A nanobody against a Sphingomonadaceae STAS/SEC14 domain-containing protein

How can a binder cover a nonpolar patch when charged side chains surround it? That is the problem posed by this mostly helical site on a STAS/SEC14 domain-containing protein from Sphingomonadaceae.

Target sequence: MYEITFRPAIDLIDIKWSGAFSPDIVATYAREVYAGFTSHKFSPGYLLRIDMSESAVQPQDAVVAFGEMFDGFPKASRIAIVTPSRLARMQVQRVMTQPYLRVFDRAEPALAWLTDRQTCLA

Starting nanobody: EVQLVESGGGLVQPGGSLRLSCAASGFTVRFSNIAWFRQAPGKEREGVSGIHPVLGIIYYADSVKGRFTISSDNAKNTVYLQMNSLRPEDTAVYYCARVTGVGEDEFFGIRPDYWGKGTLVTVSS

Predicted complex (target, then binder):
Amino acid sequence: MYEITFRPAIDLIDIKWSGAFSPDIVATYAREVYAGFTSHKFSPGYLLRIDMSESAVQPQDAVVAFGEMFDGFPKASRIAIVTPSRLARMQVQRVMTQPYLRVFDRAEPALAWLTDRQTCLA
Amino acid sequence: EVQLVESGGGLVQPGGSLRLSCAASGFTVRFSNIAWFRQAPGKEREGVSGIHPVLGIIYYADSVKGRFTISSDNAKNTVYLQMNSLRPEDTAVYYCARVTGVGEDEFFGIRPDYWGKGTLVTVSS
């Protein structure tokens, strides 16, 4: 399951995962991300937080579906992943190789990093 | 290994119909942006139609709107292009491609990354 909050005032897409995805749930999730991205007028360079702290390591068919659905999706300028699980961290790092991605144990430091203007060096 | 195999091309008279198929392997059609392109002799390859089954996005070039219909059979991992009311100017090699992005050019980006070998469609009396 998941909850998606669009915060256009701070250019943030704020997502929380709970439990495991299936390919059908990934399809629904991706449609909601796409629709909200468009309706709130987001553009490439947005901020993204995904809180995975209450979710399991995702099954491989879900990981594949995520890759297929989001290949070519407009790129974030920063991605913060929240997970205290070392296994989930390893899964993220294997499948998400963006240089602008960082992993955090807790949500508050992740948000602080995403919105910190002092880290916006060229 | 990603593969796209087109079939269904042939010779048809003006006003006739053909149905092209694009059988995909190595990826899931349902989750992908798949498009048909065509290339007439001496011309550059041009977009014809595209589909993203999960997102429900379908587009057509102006020159084929109302005559061509794109669809997918997700169980067969196959995309179809039904071509009706064919004209001599539709004569071309038709290619199926997987495209990164979702049918919108500048907002989501469209960049073909895998192509089929093509199937020849000839519309001639």

Numbering runs sequentially along each chain and follows no antibody scheme. The binder's F31 in CDR1 and H52, V54 and L55 in CDR2 gather around target M69, while its L55, I57 and V102 meet target Y34. Binder T28 hydrogen-bonds to target E68, binder R30 pairs with target D24, and binder D113 sits near the like-charged target D71.

None of these binders has been made or assayed, and all structures and binding effects are predictions. Each round edits the baseline, meaning the best design so far.

Q: What does V54->E/F108->W do?

A: Predicted binding is greatly reduced, and no reliable pose emerges. Binder V54 rests on target A27 and M69, so glutamate probably brings charge into a nonpolar spot. Binder F108, in CDR3, has no stable contact to lose, though its edit may also matter.

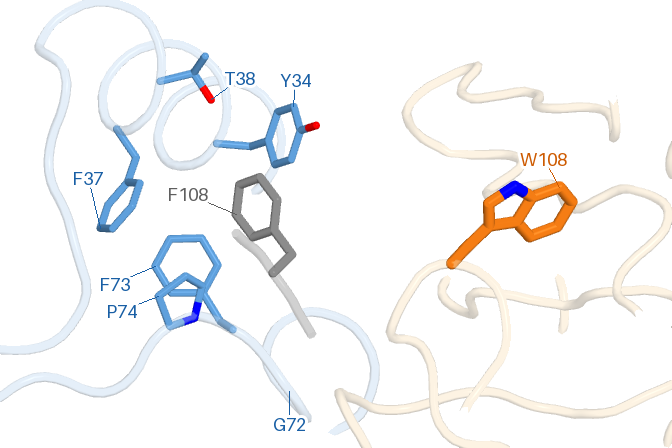
F108->W is overlaid on the earlier pose near target Y34, F37 and F73, with the old side chain gray, the new orange and the target blue. The close-ups each come from a single predicted structure, whose polar contacts are dashed; the text goes by what most predictions agree on, which may be fewer bonds.

Q: How does R30->K/F107->D fare?

A: It comes out behind in the prediction. Lysine keeps the salt bridge to target D24, and binder position 107 stays unengaged, but binder I57 loses target Y34. The contacts do not show which edit is responsible.

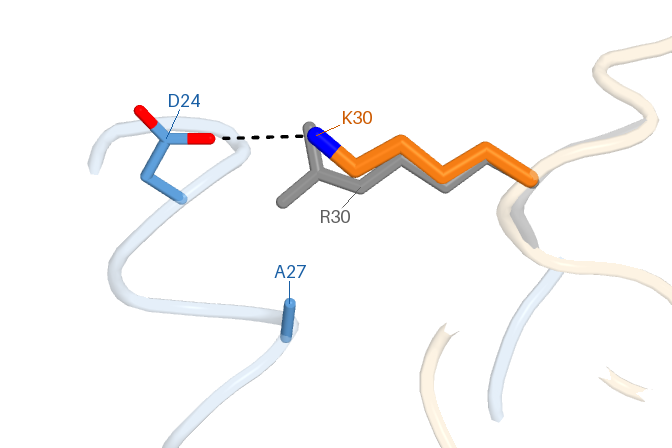
R30->K is shown with target D24 and A27.

Q: What about R30->N/F108->I?

A: The pair is predicted to destabilize the complex severely, leaving the binder's placement uncertain. Neutral asparagine cannot replace arginine's salt bridge to target D24, a plausible cause, although the CDR3 edit may contribute.

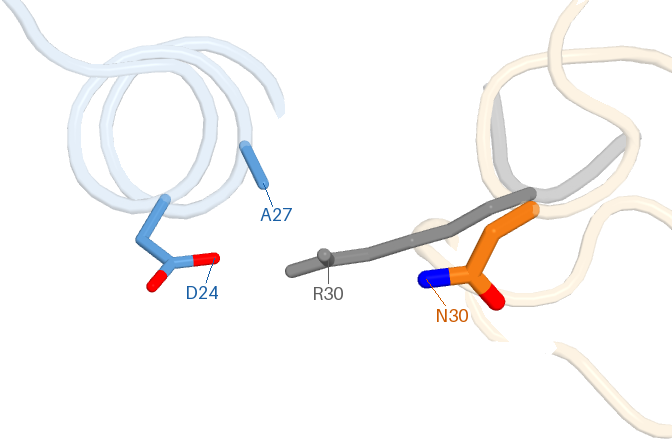
R30->N appears beside target D24 and A27.

Q: What follows from F31->E/L55->M?

A: Predicted binding drops sharply, with no dependable pose. Binder F31 covers target P23, A65 and M69, a surface that likely suits glutamate poorly. Binder L55, which lies against target R31, Y34 and M69, changes too, so neither edit is isolated.

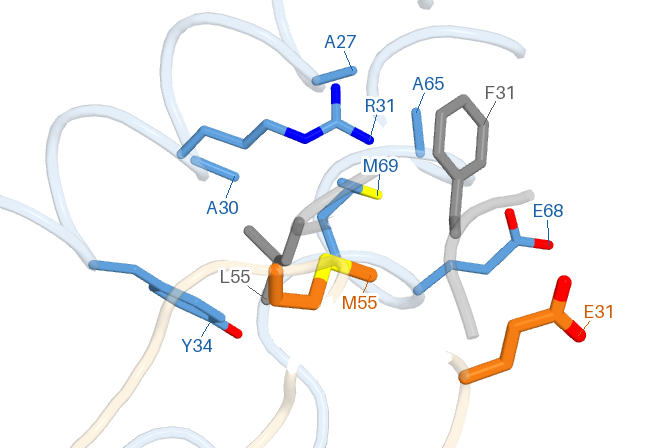
F31->E/L55->M is drawn with target Y34, A65 and M69.

Q: And V54->M/T100->H?

A: This falls far behind in the prediction and cannot be placed reliably. Methionine may be too long for valine's place on target A27 and M69. Binder T100, in CDR3, only grazes target D71 and G72, and histidine's effect there is unclear.

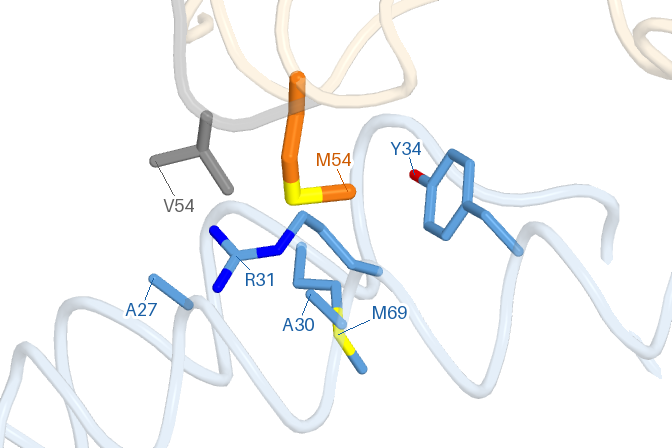
V54->M is shown among target A27, R31 and M69.

Q: What happens with L55->Y/F108->W?

A: Predicted binding is reduced. Tyrosine keeps target Y34, trades target R31 for A30 and F73, and hydrogen-bonds to the target's M69 backbone. Binder F31 gains target V26, A27 and E68, but the binder's F31, H52 and V54 all lose M69, suggesting that the larger ring unsettles this cluster. Binder position 108 remains unengaged.

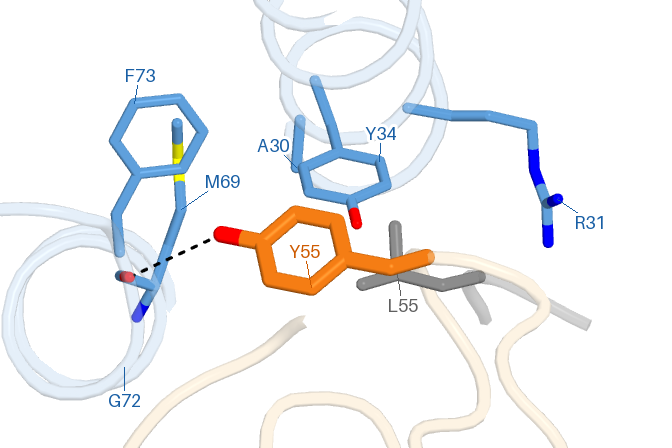
L55->Y appears with target Y34, M69 and F73.

Q: How does T100->K/I110->P compare?

A: Predicted binding is improved, and both edits enter the baseline. Where threonine only brushed target D71, lysine lies against it and forms a salt bridge, perhaps also offsetting repulsion from binder D113. Binder position 110 has no lasting contact either way, though proline could stiffen CDR3.

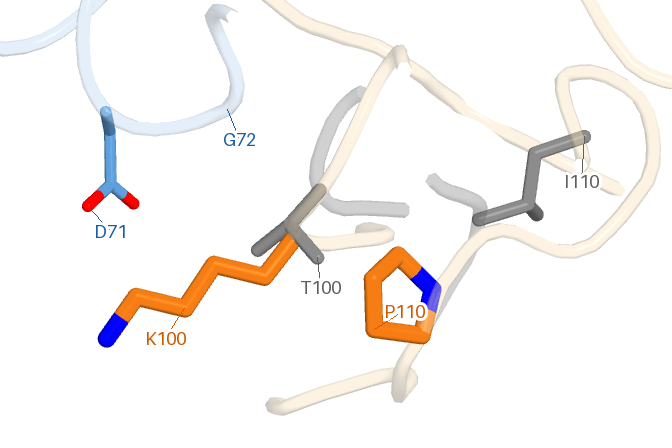
T100->K/I110->P is shown with target D71 and G72.

Q: What does V54->P/L55->P do?

A: It is predicted to destabilize the complex greatly, and no trustworthy pose results. These binder residues together cover target A27, R31, Y34 and M69, with a backbone hydrogen bond from V54 to R31. Consecutive prolines probably distort that CDR2 turn.

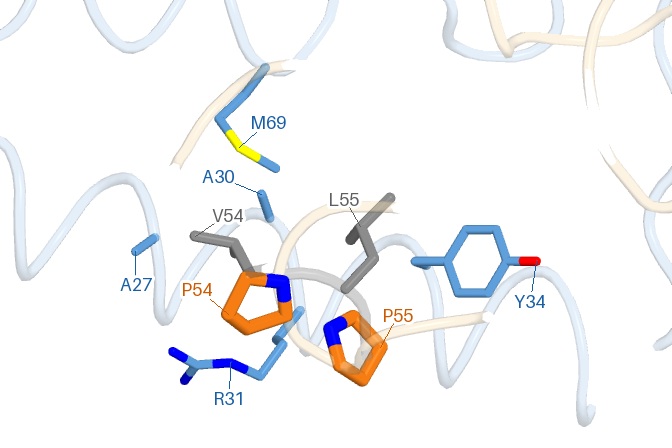
V54->P/L55->P is overlaid on the earlier pose near target R31, Y34 and M69.

Q: Where does R30->N/F31->I land?

A: Far behind in the prediction, without a settled pose. The arginine that pairs with target D24 and the ring covering target P23, A65 and M69 both go, which likely weakens CDR1's hold.

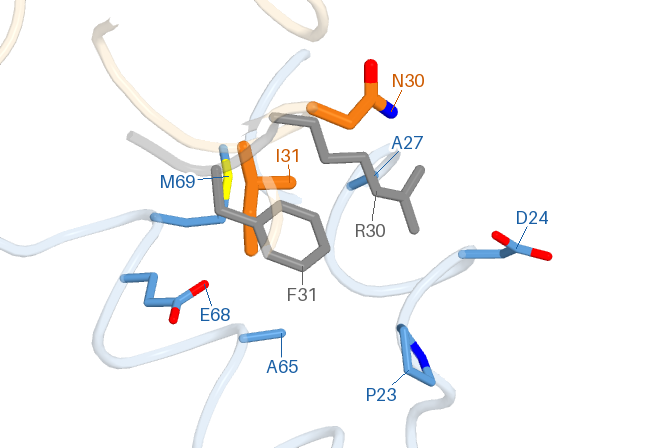
R30->N/F31->I is drawn with target P23, D24 and M69.

Q: What comes of L55->M/G103->Y?

A: Predicted binding is much reduced. Methionine retains leucine's contacts with target R31, Y34 and M69, and tyrosine adds one to Y34 that glycine lacks, so contacts do not explain the loss. Methionine's flexibility or strain in CDR3 might.

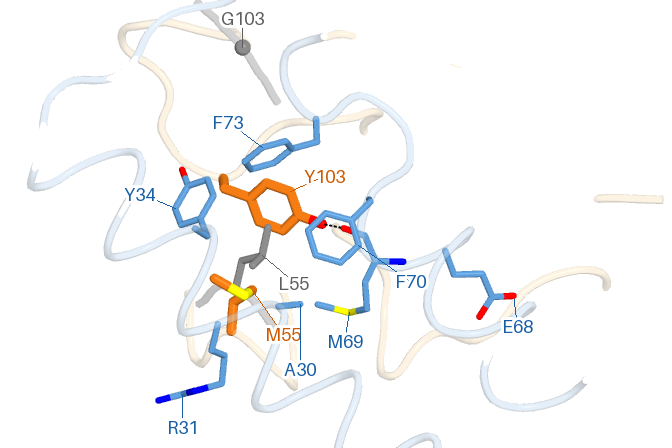
L55->M/G103->Y appears with target R31, Y34 and M69.

Q: What about T28->N/V54->W?

A: The prediction puts it far behind, with no credible placement. Tryptophan probably overfills valine's space by target A27, R31 and M69, while asparagine may not reproduce threonine's hydrogen bonds to target E68.

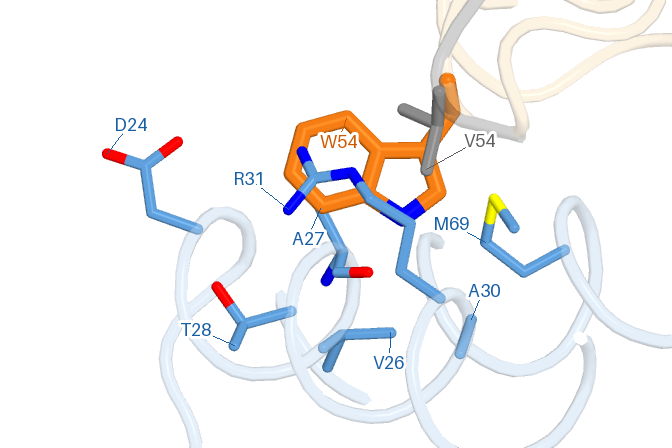
V54->W is overlaid on the earlier pose near target A27, R31 and M69.

Q: How does S32->R/I57->L fare?

A: It comes out ahead in the prediction and becomes the baseline. Binder S32 has no stable partner, whereas arginine reaches from CDR1 to lie against target E68 and D71, forming salt bridges with both. That likely explains the gain, although the edit at binder position 57, unengaged before and after in this round, is not separated from it.

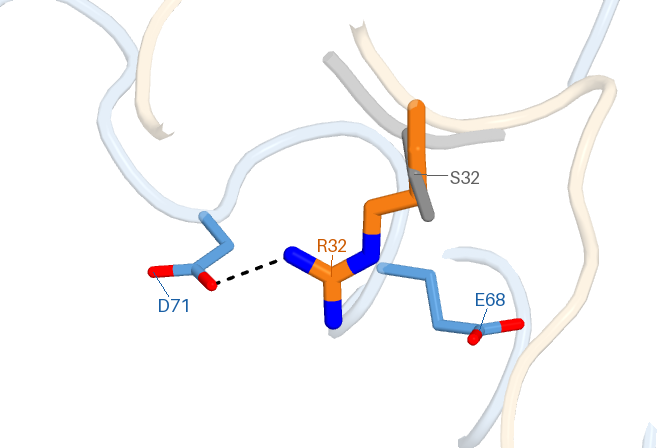
S32->R is shown with target E68 and D71.

Q: What follows from L57->I/G103->T?

A: Predicted binding is essentially unchanged, so the baseline stays. Neither binder position holds the target steadily, before or after.

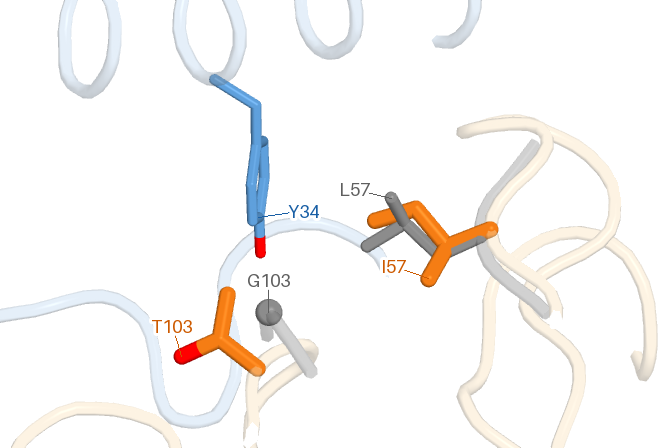
L57->I/G103->T is drawn near target Y34.

Q: And L57->I/G109->S?

A: The prediction is about level, and neither edit is kept. Old and new residues alike lack lasting contacts, and binder position 57 seems to accept either isomer.

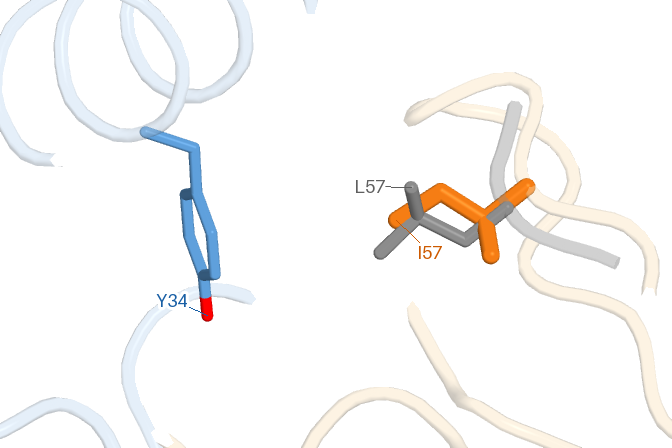
L57->I appears near target Y34.

Q: What happens with N33->S/G103->T?

A: The pair is predicted to stabilize the complex, and both edits are kept. Neither position contacts the target steadily, before or after. However, binder V102 gains target P74, while binder K100 loses its packing against target D71 but keeps the salt bridge. An indirect adjustment of the loops seems likely. Since G103->T brought no gain alongside L57->I, the serine or the combination may matter.

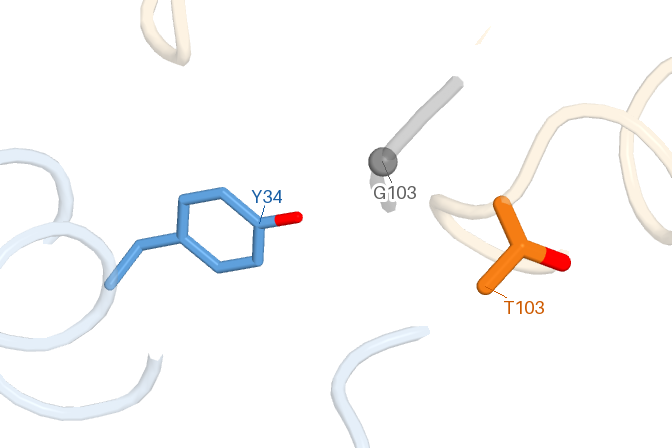
G103->T is shown near target Y34.

Q: What does F27->M/L55->E do?

A: Predicted binding falls steeply, and the pose becomes uncertain. Glutamate would put charge where leucine covers target Y34 and M69, probably at the cost of shedding water. Binder F27 only skims target E68 but may support CDR1's shape.

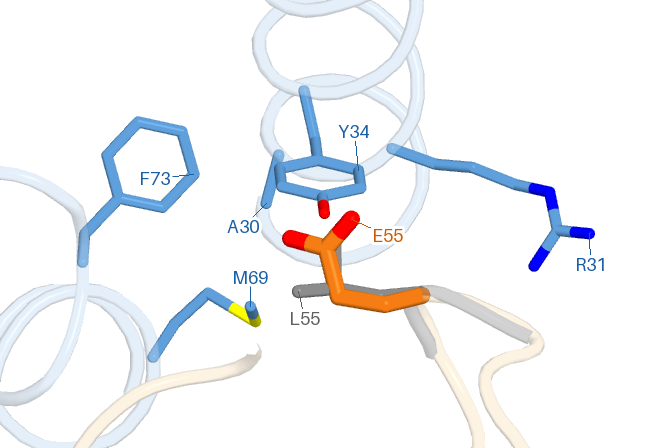
L55->E is overlaid on the earlier pose near target R31, Y34 and M69.

Q: How does L55->I/K100->R compare?

A: It comes out far behind in the prediction. Isoleucine still meets target Y34 and M69, and arginine still pairs with target D71. Yet binder L57 loses the contact it has with Y34 in this baseline, and binder V102 loses target P74. Altered side-chain shapes may displace their neighbours.

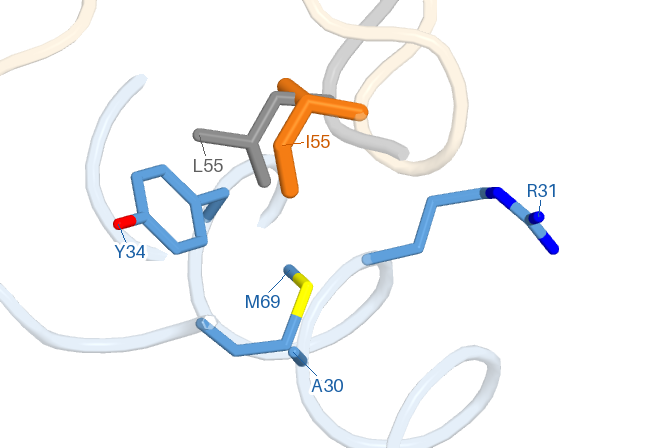
L55->I is drawn with target Y34 and M69.

Q: What comes of F27->S/G56->Y?

A: It is predicted to destabilize the complex strongly. Tyrosine rests on target R31, which glycine hardly reaches, and the binder's L55 and T28 gain target R31 and V64, respectively. But serine gives up phenylalanine's faint touch on target E68, T28 loses its backbone hydrogen bond there, and the binder's L57 and V102 leave target Y34 and P74, respectively. The new packing may come at the expense of loop shape.

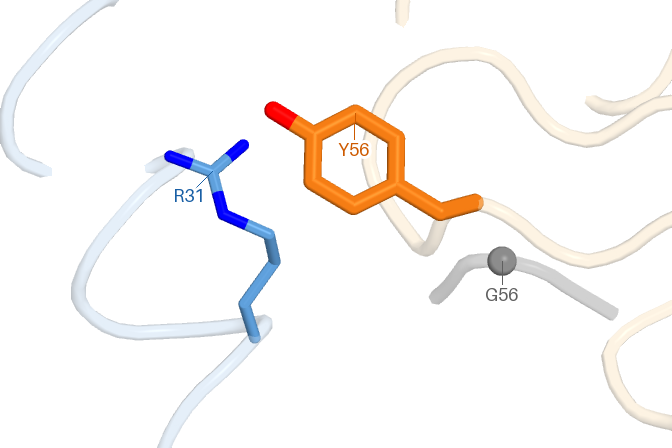
G56->Y appears beside target R31.

The best design carries S32->R/N33->S/I57->L/T100->K/G103->T/I110->P. Its predicted binding is greatly improved over the start, and its interface is modelled with confidence.

Final sequence: EVQLVESGGGLVQPGGSLRLSCAASGFTVRFRSIAWFRQAPGKEREGVSGIHPVLGLIYYADSVKGRFTISSDNAKNTVYLQMNSLRPEDTAVYYCARVKGVTEDEFFGPRPDYWGKGTLVTVSS

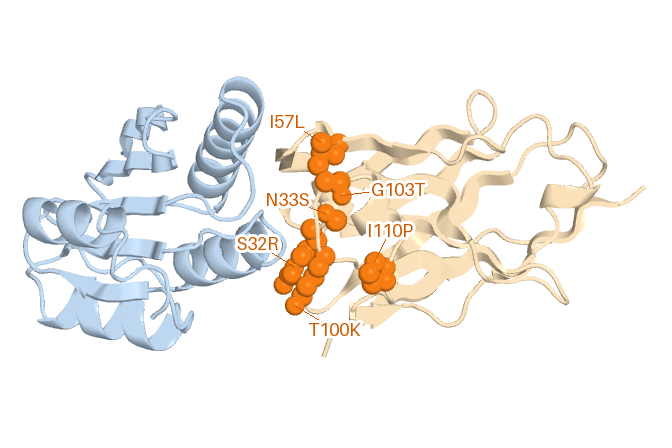
The final complex shows the target in pale blue, the binder in pale orange and the changed side chains as orange spheres.

The predictions favor a closely fitted nonpolar centre. The binder's aromatic F31, along with H52, compact V54 and leucine at 55, surrounds target M69, while its L55, L57 and V102 cover target Y34. At the rim they favor positive side chains facing the target's acids: binder R30 to D24, R32 to E68 and D71, and K100 to D71, with binder T28 hydrogen-bonding to E68.

Because the edits come in pairs, lessons about single positions remain inferences. Still, the predictions argue against acids in the centre, larger residues at binder position 54, prolines at 54 and 55, and replacing binder F27, R30 or F31. Every variant that replaces binder L55 comes out behind, even when its direct contacts survive.